# Mutating a nanobody against dynein light chain

The starting design was a nanobody that lay against dynein light chain through CDR2 and CDR3.

Target: MCDRKAVIKNADMSEEMQQDSVECATQALEKYNIEKDIAAHIKKGFDKKYNPTWHCIVGRNFGSYVTHETKHFIYFYLGQVAILLFKSG

Starting design: QVQLVESGGGLVQAGGSLRLSCAASGRTSSSPIMAWFRQAPGKEREFVAAVFGSRILIYADSVKGRFTISRDNAKNTVFLQMNSLKPEDTAVYYCAAGDEAAFSLQEREDYYWGQGTQVTVSS

Here is the predicted structure of the unmutated complex.
Amino acid sequence: MCDRKAVIKNADMSEEMQQDSVECATQALEKYNIEKDIAAHIKKGFDKKYNPTWHCIVGRNFGSYVTHETKHFIYFYLGQVAILLFKSG
Amino acid sequence: QVQLVESGGGLVQAGGSLRLSCAASGRTSSSPIMAWFRQAPGKEREFVAAVFGSRILIYADSVKGRFTISRDNAKNTVFLQMNSLKPEDTAVYYCAAGDEAAFSLQEREDYYWGQGTQVTVSS
């Protein structure tokens, strides 16, 4: 249960924010079983700590391709769950 | 409320290309995500590609490198360019729009859906 491995695939944010992303996602996965609720938890946490507006996408087996320079994003796996978290605006 | 109308489906031979379009109407604000899903007969609807604004593109592994999603925000339209089509790509393709900033690609109850457009790829 607590042994999910975090694998950061791509990020453009501070190391502190990256650590917060993984920690927030770990807490969300412990609390919620539904991917939408996991995504909402992470988004709300980042909106509070780092100001709006954050977007979070949760799923499995999807690729991420950023075609523009997007600041403040992270794409990572936590276990078999893929998480994309990024700031809009 | 968002209404979505797909077009551009049809019959094409393997190796061919199609370009799908989805026009969004009936709303007063932009959706944060627009996406394409597909459903083959007897199978569950599966994710194909998504775009947030014009900057973040997300693809299912099965179509990455062959399909390109794009969005024209001025016209409220999303496109799916499908190249190197295979018989396995045969499905009804649905346009979807999400209004919230937190999404699951597997849980589709949060999306507005179009009617679908048939794509058939023959050998």

All structures and binding outcomes here were computed, not measured. Residues are numbered sequentially along each chain, not by an antibody scheme.

CDR2 paired its backbone with the target's G63, Y65 and T67, while the binder's F52, I56 and I58 covered a largely hydrophobic surface including target I57, F62, L84 and F86. CDR3 paired with target strand residues C56 and V58 and rested against the helix carrying E35 and K36. Each trial mutated the best design so far and was compared with it.

## Trial 1: R55->T, I58->A, D110->F

R55 had hydrogen-bonded to target T67, I58 had touched target F62 and L84, and D110 had formed a salt bridge with target K36. The variant was predicted to bind worse and had no reliable placement. Losing both hydrophobic bulk and a charge pair may have been responsible.

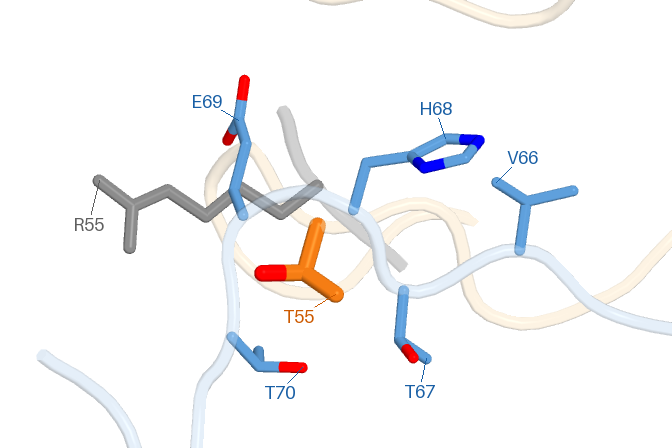
R55->T near target T67, H68 and T70, with the old side chain gray, the new one orange and target residues blue. Throughout, dashed lines are the polar contacts of just the one model drawn; only those that persist from model to model count as bonds in the text.

## Trial 2: R55->T, A101->G, F103->Y

R55 had bonded to target T67. A101 had touched target K43 and H55 and, with F103, paired with the target's strand. These mutations were predicted to strengthen binding and were carried forward. T55 added a hydrogen bond to target T70 and contact with H68, G101 kept only its backbone bond, and Y103 reached target I57. The added contacts may have helped, though no mutation was isolated.

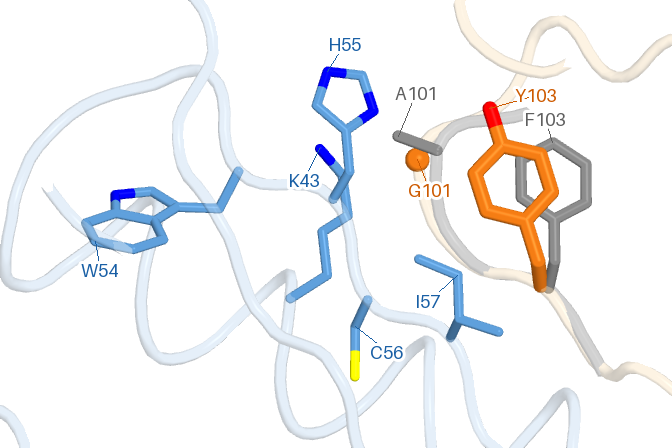
F103->Y and A101->G near target K43, H55, C56 and I57.

## Trial 3: S54->T, I58->D, E100->Y

S54 had grazed target T67 and H68, E100 had grazed target H55, and I58 had rested on target F62 and L84. Predicted binding fell sharply, and no dependable pose emerged. Burying a carboxylate against hydrophobic residues was a plausible cause.

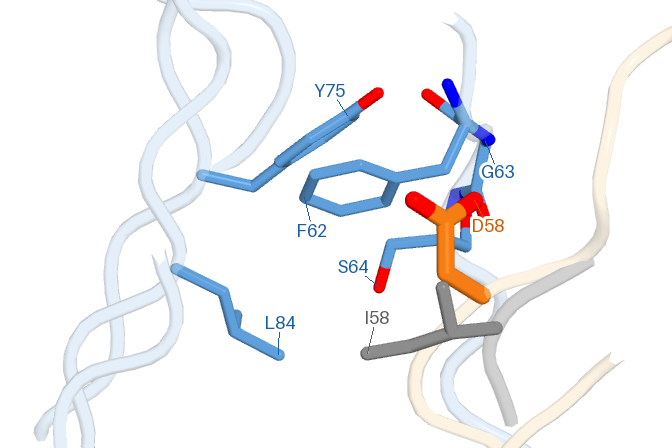
I58->D near target F62 and L84, with the variant overlaid on the earlier pose.

## Trial 4: S31->E, S54->T, E109->Y

Of these residues, only S54 had touched the target, lightly, at T67 and H68. The variant was predicted to bind better and became the best design so far. Y109 brushed target K36, while E31 and T54 made no lasting contact. The binder's I33 gained target I57, and F52 shifted from I57 toward target H55 and S88. The new side chains' own contacts did not explain the gain.

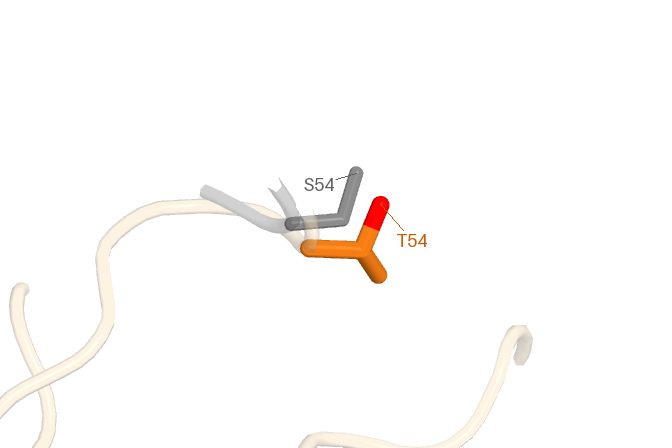
S54->T, with no target residue close enough to draw.

## Trial 5: T55->I, Y103->K, S104->D

T55 had hydrogen-bonded to target T70, Y103 to target H55 and S104 to target E35. The mutations were predicted to weaken binding greatly, leaving the pose uncertain. All three hydroxyls were gone, and D104 may have been repelled by target E35.

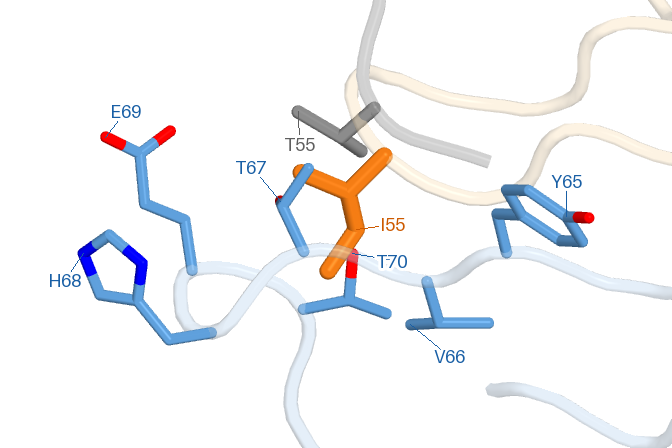
T55->I near target T67 and T70, with the variant overlaid on the earlier pose.

## Trial 6: Y59->A, Y103->H, Y109->W

Y59 had made a backbone bond to target G63, Y103 had touched target H55 and I57, and Y109 had brushed target K36. Weaker binding was predicted. The backbone bonds survived and W109 remained peripheral, but H103 lost target H55, and CDR2 lost some packing against target T67 and T70. This looser fit may have accounted for the decline.

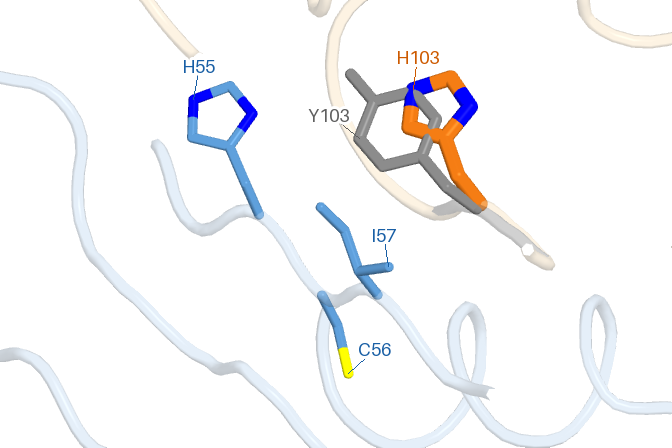
Y103->H near target H55, C56 and I57.

## Trial 7: E100->S

E100 had by now formed a salt bridge with target K36. Serine was predicted to strengthen binding and was kept. It only grazed target K43, and both the salt bridge and the bond from Y103 to target H55 disappeared. The contacts offered no explanation, but a small polar residue may have suited the loop's shape.

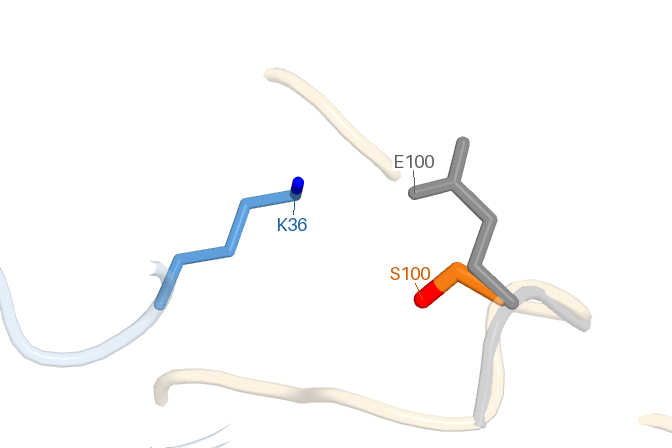
E100->S near target K36.

## Trial 8: D110->F

D110 had lain against target K36 in a salt bridge. With phenylalanine, the nanobody was predicted to bind worse. F110 found no stable partner, and L105 lost its backbone bond to target V58. With E100 already replaced, the lysine had probably lost its remaining acidic partner on the binder.

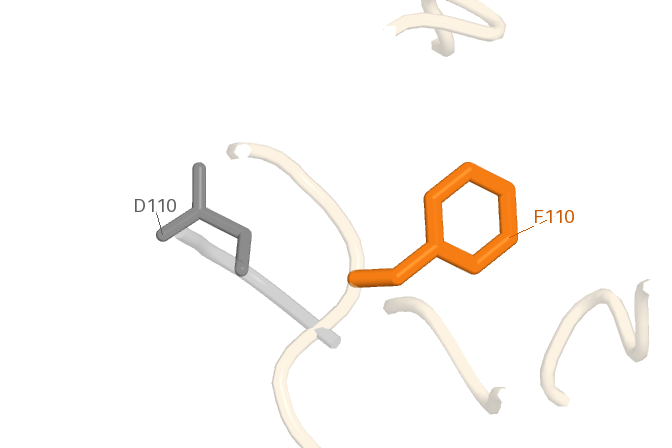
D110->F, with the old binder overlaid on the new pose and no target residue close enough to draw.

## Trial 9: I58->Y, Q106->Y, D110->E

I58 had contacted target I57, F62 and L84, Q106 had touched target E35, and D110 had paired with target K36. The prediction was for much weaker binding. E110 preserved the salt bridge, and Y106 made only glancing contacts. Y58 left target I57 and L84 for Y65 and V66, and the binder lost backbone bonds to target N61 and Y65, suggesting that the larger ring displaced CDR2.

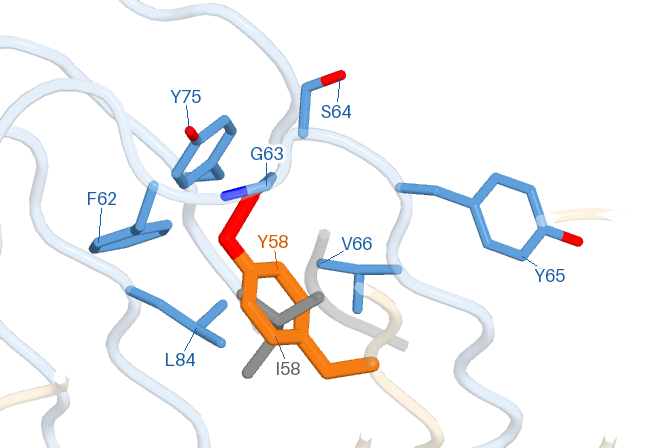
I58->Y near target F62, Y65, V66 and L84.

## Trial 10: G101->A, L105->I, E107->F

G101 had bonded to target C56, L105 had covered target I57 and F62, and E107 had skimmed target I34, E35 and K36. This combination was predicted to bind far worse. A101 added contact with target H55, I105 kept leucine's contacts, and F107 made no persistent ones. The binder's Q106 moved from target E35 to R60. These modest changes did not explain so large a loss.

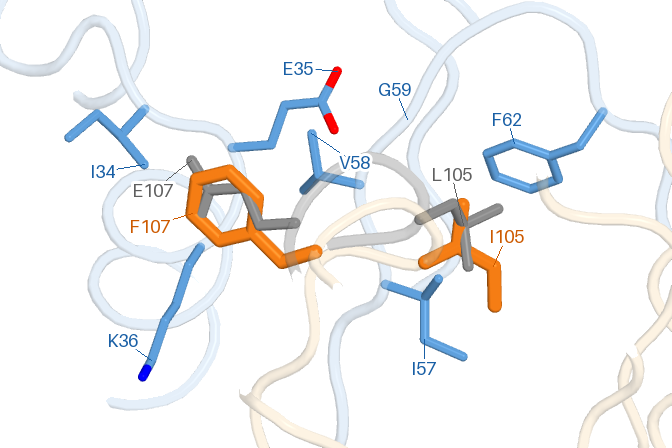
L105->I and E107->F near target E35, K36, I57 and F62.

## Trial 11: F52->V

F52 had spanned target H55, F86 and S88. Valine was predicted to weaken binding. It touched target I57 and F86 but not H55 or S88, and the binder's I33 lost target I57. The smaller side chain probably covered this surface less fully.

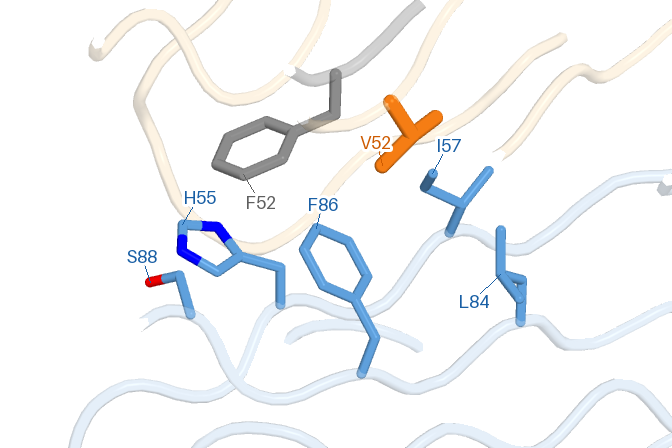
F52->V near target H55, I57, F86 and S88.

## Trial 12: S100->H, G101->L, S104->Y

S100 had grazed target K43, G101 had bonded to target C56, and S104 had hydrogen-bonded to target E35. The variant was predicted to bind much worse and could not be placed reliably. Three larger side chains may have crowded CDR3 out from between the target's helix and strand.

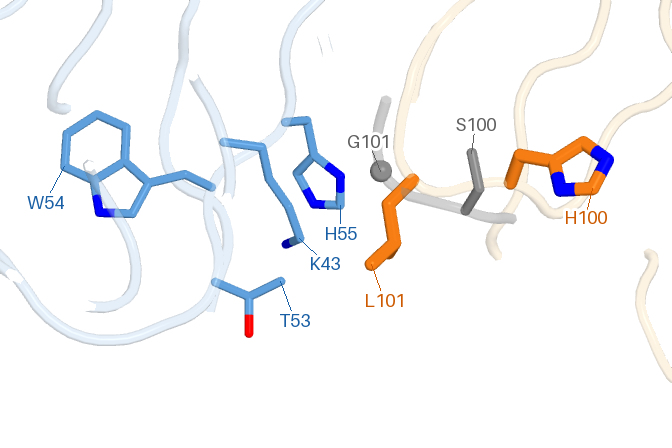
G101->L and S100->H near target K43, W54 and H55.

## Trial 13: S100->A, G101->S, Y103->P

S100 had sat near target K43, while G101 and Y103 had paired with target C56 and V58. A large loss of binding was predicted, with no trustworthy pose. Proline lacks a backbone amide hydrogen and probably disrupted the pairing, although the other mutations may have contributed.

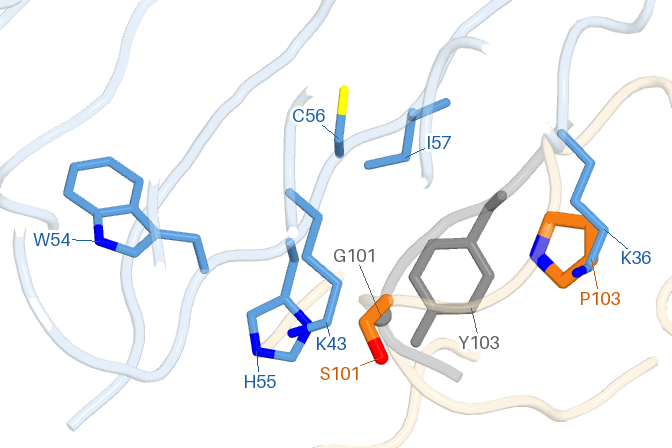
Y103->P and G101->S near target H55, C56 and I57, with the variant overlaid on the earlier pose.

## Trial 14: F52->E, T55->P, Y103->R

F52 had covered target H55, F86 and S88, T55 had bonded to target T67 and T70, and Y103 had rested on target I57 while pairing with the strand. Together, the mutations were predicted to weaken binding severely, and the pose was unresolved. Charges replacing both aromatic rings, or proline in the paired CDR2 backbone, could have been responsible.

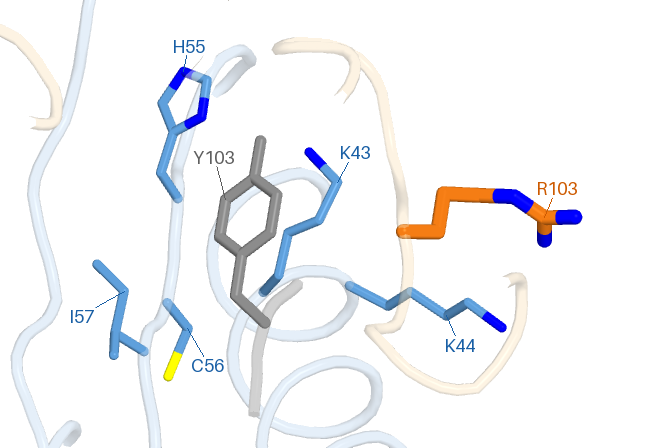
Y103->R near target K43, H55 and I57, with the variant overlaid on the earlier pose.

## Trial 15: Y59->F, G98->D, Y103->F

Y59 had touched target G63 and Y65, Y103 had touched target C56, I57 and V58, and G98 had made no regular contact. Stronger binding was predicted, and all three mutations were retained. Both phenylalanines kept their backbone bonds. D98 formed a salt bridge with target K36, while D110 loosened its contact and the binder's R108 approached that lysine. The new charge pair may have helped, but it was not tested alone.

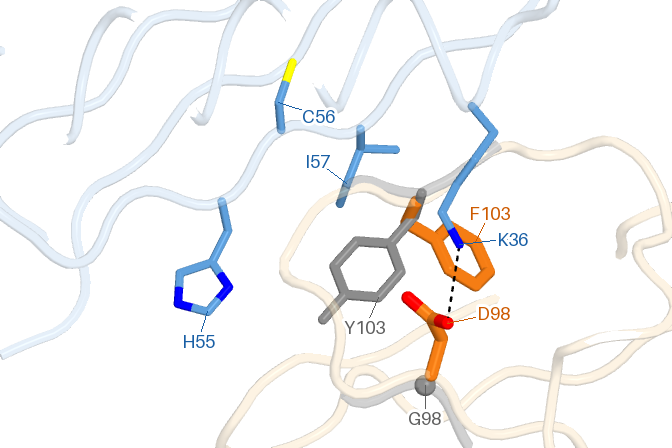
Y103->F and G98->D near target K36, H55, C56 and I57.

## Trial 16: E31->Y, L57->F, F103->Y

E31 had brushed target H55, L57 had lain along target Y65, and F103 had touched target I57. The result was predicted to bind far worse. Y31 made no lasting contact, F57 kept leucine's contacts, and Y103 hydrogen-bonded to target H55. The binder's F52 lost target H55 and S88, which may have mattered. Y103 had appeared in earlier improved designs, so its role was unclear.

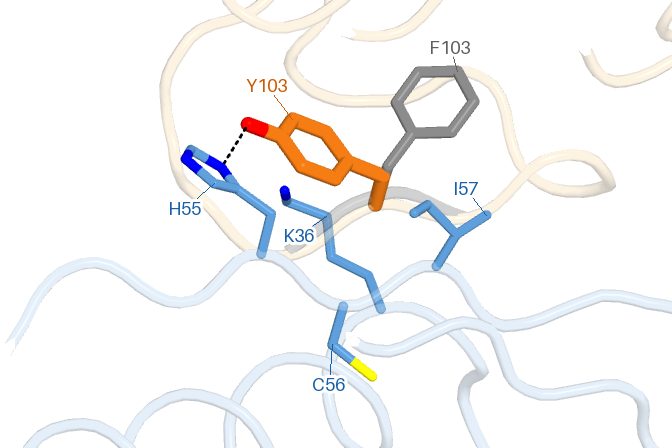
F103->Y near target K36, H55, C56 and I57.

## Trial 17: S100->V

S100 had lightly touched target K36 and K43. This single mutation was predicted to weaken binding substantially. V100 still grazed K36, but A102 lost that lysine and L105 lost a hydrogen bond to target E35. A branched, nonpolar residue may have bent CDR3 away from its fit against the helix.

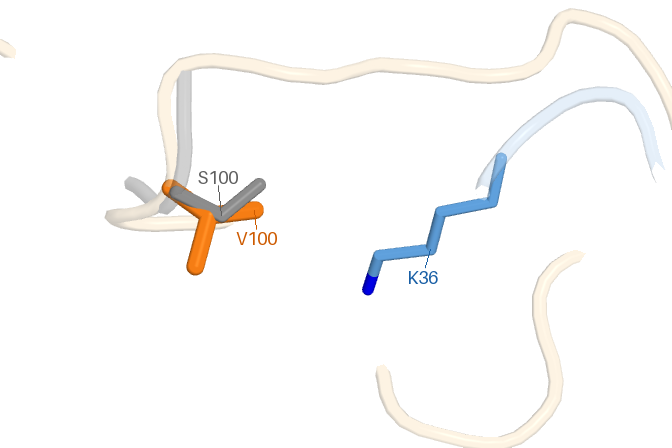
S100->V near target K36.

## Trial 18: I56->Y, I58->L, D110->E

I56 had touched target F86, I58 had touched target I57, F62 and L84, and D110 had skimmed target K36. Predicted binding dropped steeply. Y56 added contacts with target T70, F73 and L84, and E110 stayed marginal. However, L58 lost target F62, and CDR3 lost contacts with target E35 and K36. Extra bulk in CDR2 may have shifted the whole interface.

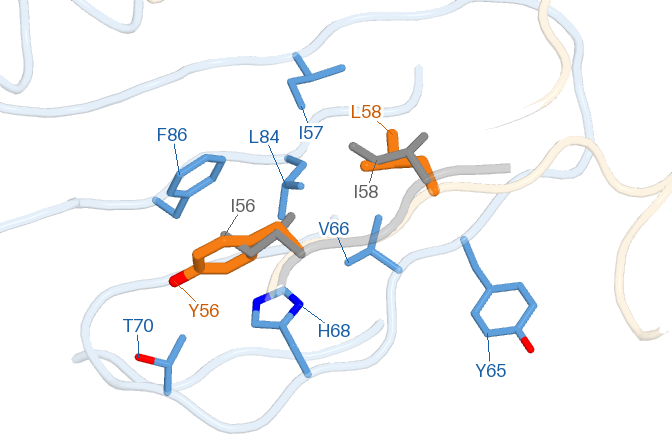
I56->Y and I58->L near target I57, T70, L84 and F86.

## Trial 19: A102->V

A102 had nestled against target K36, A39 and A40. The valine variant was predicted to bind worse. V102 also reached target K43, but L105 lost its backbone bond to target V58, suggesting that the added bulk lifted the loop from the strand.

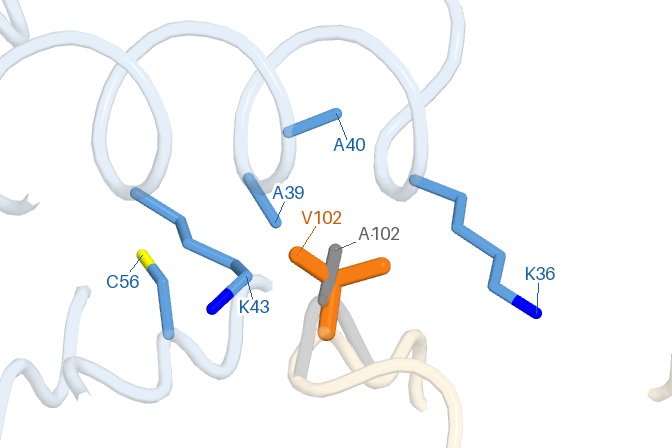
A102->V near target K36, A39, A40 and K43.

## The final design and the target's preferences

The best design overall came from trial 15. It carried S31->E, S54->T, R55->T, Y59->F, G98->D, E100->S, A101->G and E109->Y, with position 103 back at phenylalanine. It was predicted to bind far better than the start, with a confidently modelled interface.

Final design: QVQLVESGGGLVQAGGSLRLSCAASGRTSSEPIMAWFRQAPGKEREFVAAVFGTTILIFADSVKGRFTISRDNAKNTVFLQMNSLKPEDTAVYYCAADDSGAFSLQERYDYYWGQGTQVTVSS

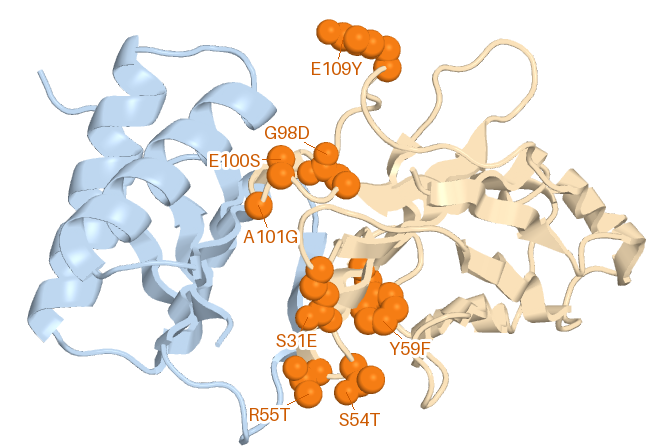
The final complex, with the target pale blue, the binder pale orange and side chains that differ from the start as orange spheres.

The predictions favored intact backbone pairing in both loops: binder positions 55, 57 and 59 with target T67, Y65 and G63, and positions 101, 103 and 105 with target C56 and V58. On the hydrophobic surface, they favored phenylalanine at 52 over valine. Less certainly, since these were changed only in combination, they favored threonine at 55, isoleucine at 56 and 58, and phenylalanine or tyrosine at 103.

Beside the target's helix, the predictions favored small residues, most clearly serine at 100 and alanine at 102, and tentatively glycine at 101 and serine at 104. They also favored an acidic partner for target K36, supplied by aspartate at 110 or 98, although glutamate at 100 was better replaced. The changes to avoid appeared to be proline in the paired segments, charges on the hydrophobic surface, and extra bulk that gained contacts at the cost of backbone hydrogen bonds.